Client: The target is tRNA(Ile)-lysidine ligase from Gammaproteobacteria: MAGQHETTVAWPVWQTPLALPAGLGTVQLVPGGELRRPREEESVSIRFKAPGVLHIVGRNGGRKLKKIWQEQGIPPWRRDTTPLLFYGETLIAAAGVFVTREGAAEDKEGVSLVWHA

The starting antibody Fv, numbered sequentially along each chain, is: VH: EVQLVQSGAEVKKPGASVKVSCKASGYTSTDIIYHWVRQAPGQGLEWIGGIYPADGTTFYRRKFQGRVTMTADTSTSTVYMELSSLRSEDTAVYYCARDDPGTPGVPAYWGQGTLVTVSS VL: DVQVTQSPSSLSASVGDRVTITCRSSQSLLADNAPKILSWYLHKPGKAPQLLIYEASNLASGVPDRFSGSGSGTDFTLTISSLQPEDFATYYCQQVFNNRFTFGQGTKVEIK

Consultant: All structures and binding changes here are computed predictions, unconfirmed by measurement.

Client: Does light V96→H improve binding, or is it a liability?

Consultant: It's a severe predicted liability. Light V96, in CDR-L3, rests against target V13, while the histidine design has no reliable pose. A larger, polar ring probably suits that hydrophobic contact poorly.

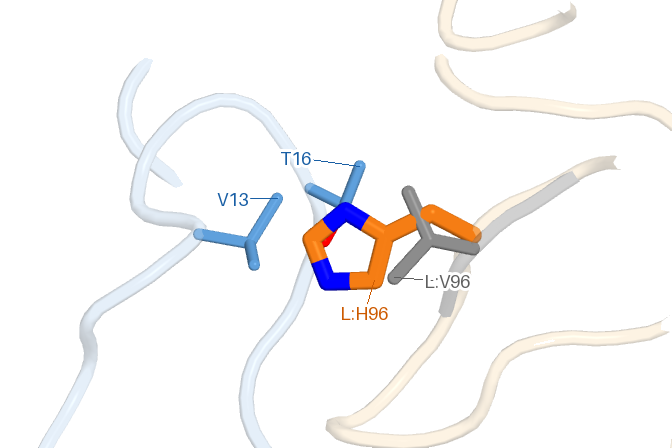
Light V96→H overlaid on the earlier pose near target V13 and T16, with the old side chain gray, the new orange and target residues blue. Each close-up shows one of several predicted models, with close polar atoms joined by dashes; the text follows the consensus of the predictions, so the two can differ.

Client: How does light N98→M fare against the incumbent?

Consultant: About equally in the predictions, so the start stays. The asparagine hydrogen-bonds to the backbone of target P17 and A19. In a shifted pose, methionine makes a backbone hydrogen bond to target T16 and touches P17, A19 and T26, perhaps offsetting the loss.

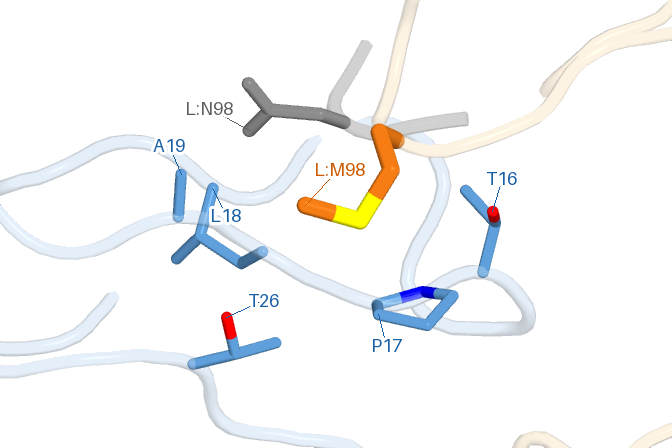
Light N98→M with target T16, P17, L18, A19 and T26.

Client: Report the expected outcome of heavy T57→S.

Consultant: Likely improved, making this the incumbent. In CDR-H2, threonine leans on target A10, whereas serine hydrogen-bonds to target Q15. Shedding the methyl group may favor that polar pairing. Light N98 also has different partners in this design, so the benefit may extend beyond the swap.

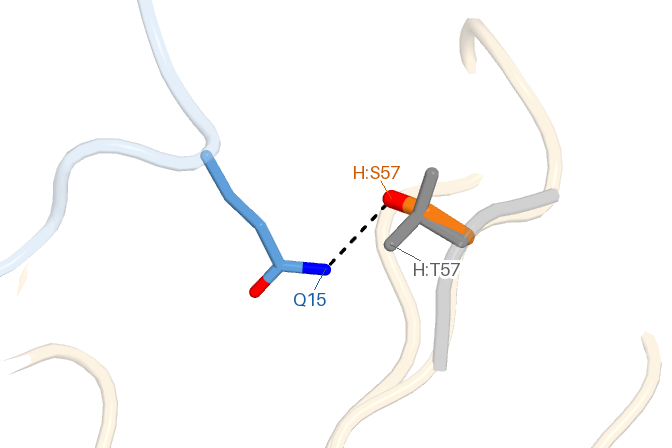
Heavy T57→S beside target Q15, with the old binder overlaid on the new pose.

Client: Is light R100→Q likely to gain or lose affinity?

Consultant: Likely to lose a great deal, and no dependable pose emerges. This CDR-L3 arginine has no consistent target contact in the incumbent, so contacts don't explain the result, though losing its positive charge may matter.

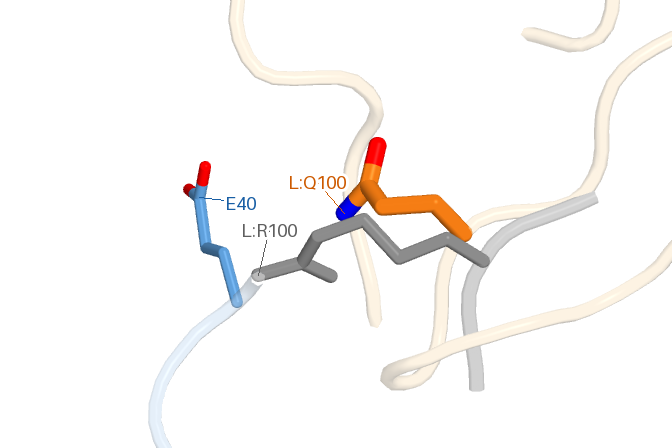
Light R100→Q overlaid on the earlier pose near target E40.

Client: Could light N98→F weaken the interaction?

Consultant: Yes, it's predicted to. In the incumbent, light N98 hydrogen-bonds to target W14 and the backbone of P12, R39, E40 and E42. Phenylalanine instead lies against target P17, L18, A19 and T26 in a shifted pose. Losing that network probably hurts; the tolerated methionine replaced an asparagine that lacked it.

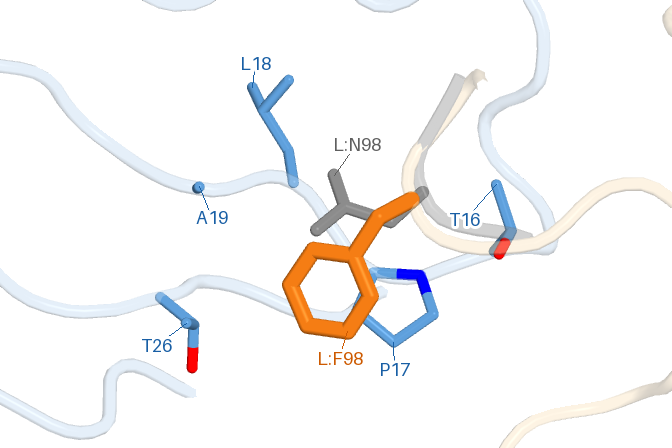
Light N98→F with target T16 through A19 and T26, the old binder overlaid on the new pose.

Client: Is light N98→Y an improvement or a liability?

Consultant: A major predicted liability. The pose shifts, and tyrosine takes the same partners as phenylalanine. Its hydroxyl apparently cannot stand in for a compact amide that both donates and accepts hydrogen bonds.

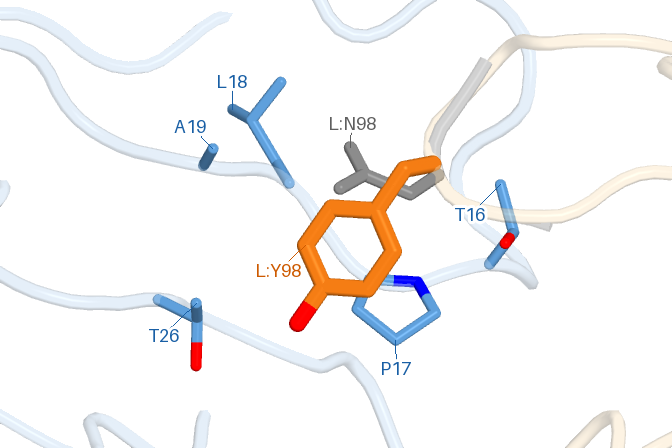
Light N98→Y with target T16 through A19 and T26, the old binder overlaid on the new pose.

Client: Briefly, how does light I37→Y fare?

Consultant: It's predicted to fare better, and joins heavy S57 in the incumbent. In CDR-L1, isoleucine touches target P12, while tyrosine spans P12 and V13. Nearby, light D32 gains contact with target T7, and light N33 hydrogen-bonds to target A10's backbone. The broader ring plausibly covers more hydrophobic surface and helps seat its loop.

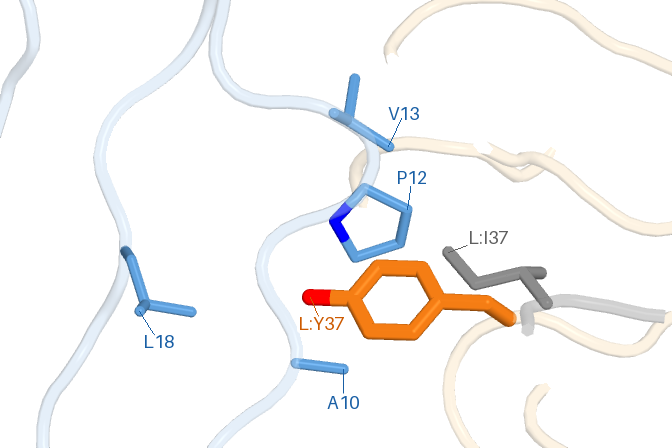
Light I37→Y with target A10, P12, V13 and L18.

Client: What is the expected outcome of light R100→Y?

Consultant: Likely greatly impaired. The arginine now forms a salt bridge with target E40. Tyrosine finds no lasting partner and the pose changes. Together with the glutamine result, this suggests that positive charge matters here.

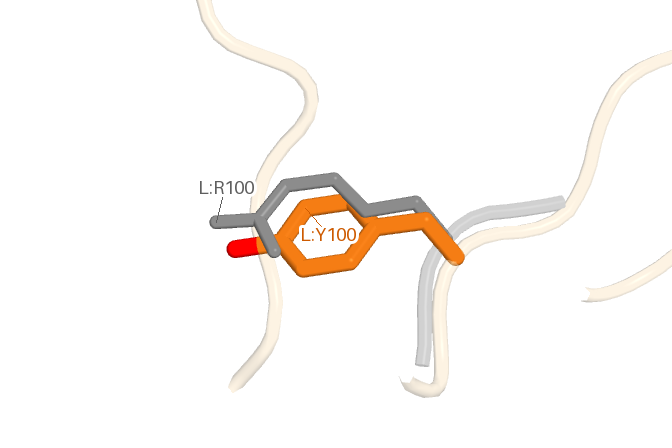
Light R100→Y, with the old binder overlaid on the new pose.

Client: Assess whether light V96→I gains or loses affinity.

Consultant: It's expected to lose affinity. Both side chains meet target P12 and V13, so the partners alone don't explain it. Since histidine also fares poorly, space may be tight.

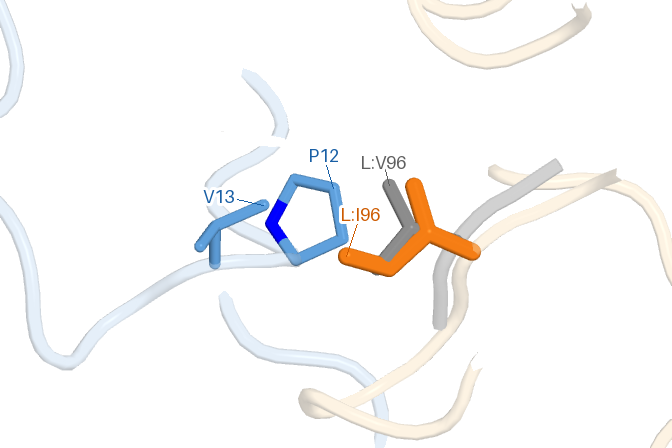
Light V96→I with target P12 and V13.

Client: Could light N98→L weaken binding?

Consultant: Yes, sharply, according to the predictions, which yield no convincing pose. Leucine is close to asparagine in size, but its side chain cannot hydrogen-bond. That points to the polar links with target W14 and the backbone around E40 as what matters.

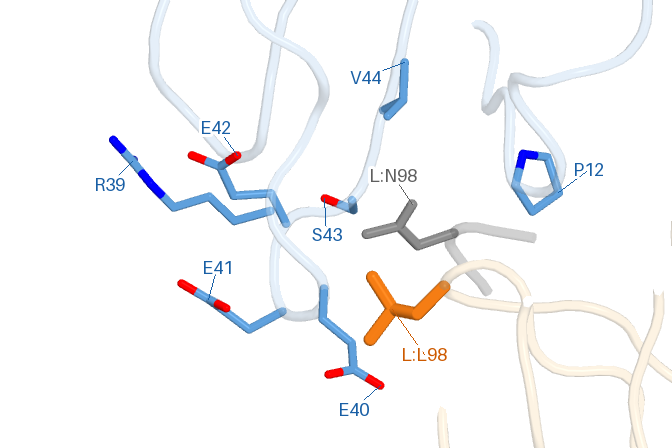
Light N98→L with target P12 and R39 through V44.

Client: Does heavy P104→V help binding or hurt it?

Consultant: Neither; it's predicted to be neutral, and proline stays. This CDR-H3 proline only grazes target V13 and T16, while valine settles against V13. Other heavy-chain contacts rearrange: heavy T58 gains a backbone hydrogen bond to target Q15 as heavy S57 loses a bond to it. The changes may cancel.

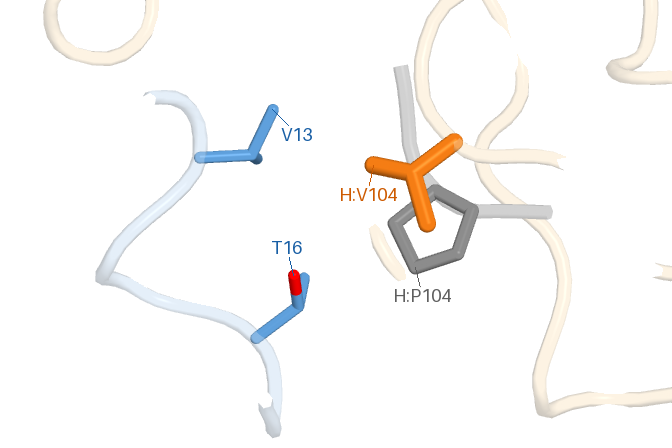
Heavy P104→V with target V13 and T16.

Client: How does light D32→S compare with the incumbent?

Consultant: Its modelled binding is worse. Aspartate contacts target T7, whereas serine hydrogen-bonds to target S43 and R47. Meanwhile, light N33, heavy F59 and heavy I33 lose their packing against target V9, W14 and Q15, respectively. Those losses may outweigh the new bonds.

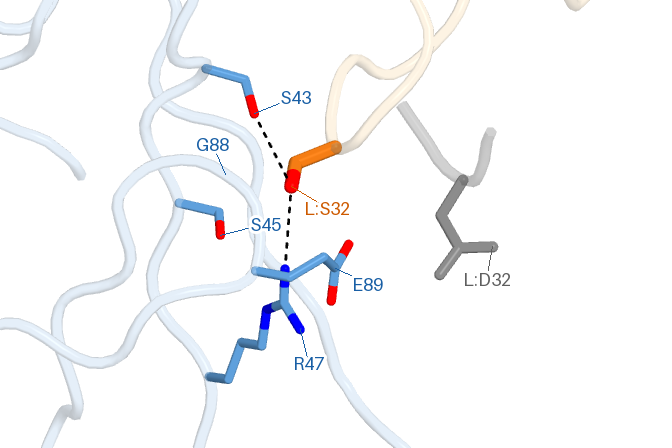
Light D32→S with target S43, S45, R47, G88 and E89, the old binder overlaid on the new pose.

Client: Report the expected outcome of light Y37→K.

Consultant: Likely severely impaired, with no trustworthy pose. Tyrosine covers target P12 and V13, and a flexible, charged lysine is presumably a poor match for that nonpolar patch.

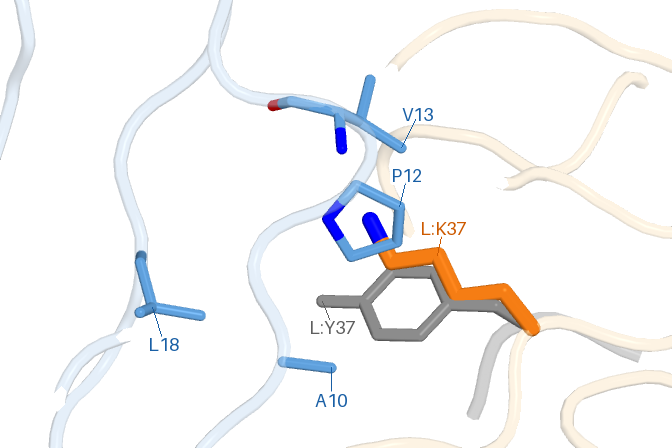
Light Y37→K overlaid on the earlier pose near target A10, P12, V13 and L18.

Client: Is light F101→I likely to gain or lose affinity?

Consultant: It's predicted to gain, and the swap is kept. This CDR-L3 phenylalanine only brushes target V13, and isoleucine makes no persistent contact, so direct contacts don't explain the gain. A smaller side chain might let the loop settle better.

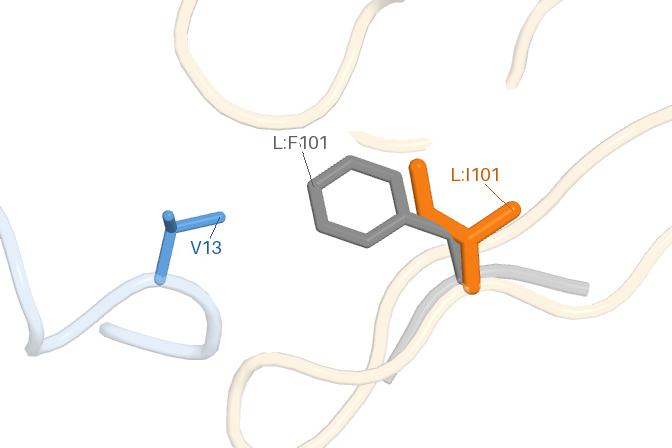
Light F101→I near target V13.

Client: Which design ranks best overall?

Consultant: Heavy T57→S + light I37→Y + light F101→I, predicted to bind far better than the start, with a confidently modelled interface: VH: EVQLVQSGAEVKKPGASVKVSCKASGYTSTDIIYHWVRQAPGQGLEWIGGIYPADGSTFYRRKFQGRVTMTADTSTSTVYMELSSLRSEDTAVYYCARDDPGTPGVPAYWGQGTLVTVSS VL: DVQVTQSPSSLSASVGDRVTITCRSSQSLLADNAPKYLSWYLHKPGKAPQLLIYEASNLASGVPDRFSGSGSGTDFTLTISSLQPEDFATYYCQQVFNNRITFGQGTKVEIK

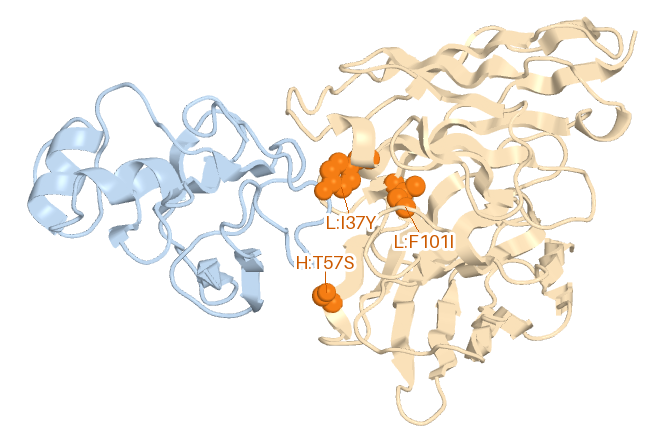
The final complex, with the target pale blue, the binder pale orange and side chains that differ from the start as orange spheres.

Client: What does this target want from a binder?

Consultant: The predictions favor gripping two target loop stretches, T8 through T16 and R39 through S43. Light N98 bridges them with hydrogen bonds, so it calls for a small polar amide. Target P12 and V13 suit compact valine at light 96, with an aromatic ring at light 37 against P12. Arginine is favored at light 100 beside target E40, although the final model shows packing there rather than a salt bridge.

Around that core, serine at heavy 57 hydrogen-bonds to target Q15, while heavy I33, Y52 and F59 pack along target W14 through T16. The predictions prefer aspartate to serine at light 32 and isoleucine to phenylalanine at light 101, and accept proline or valine at heavy 104. They disfavor larger residues at light 96, aromatics or leucine at light 98, uncharged replacements at light 100 and lysine at light 37.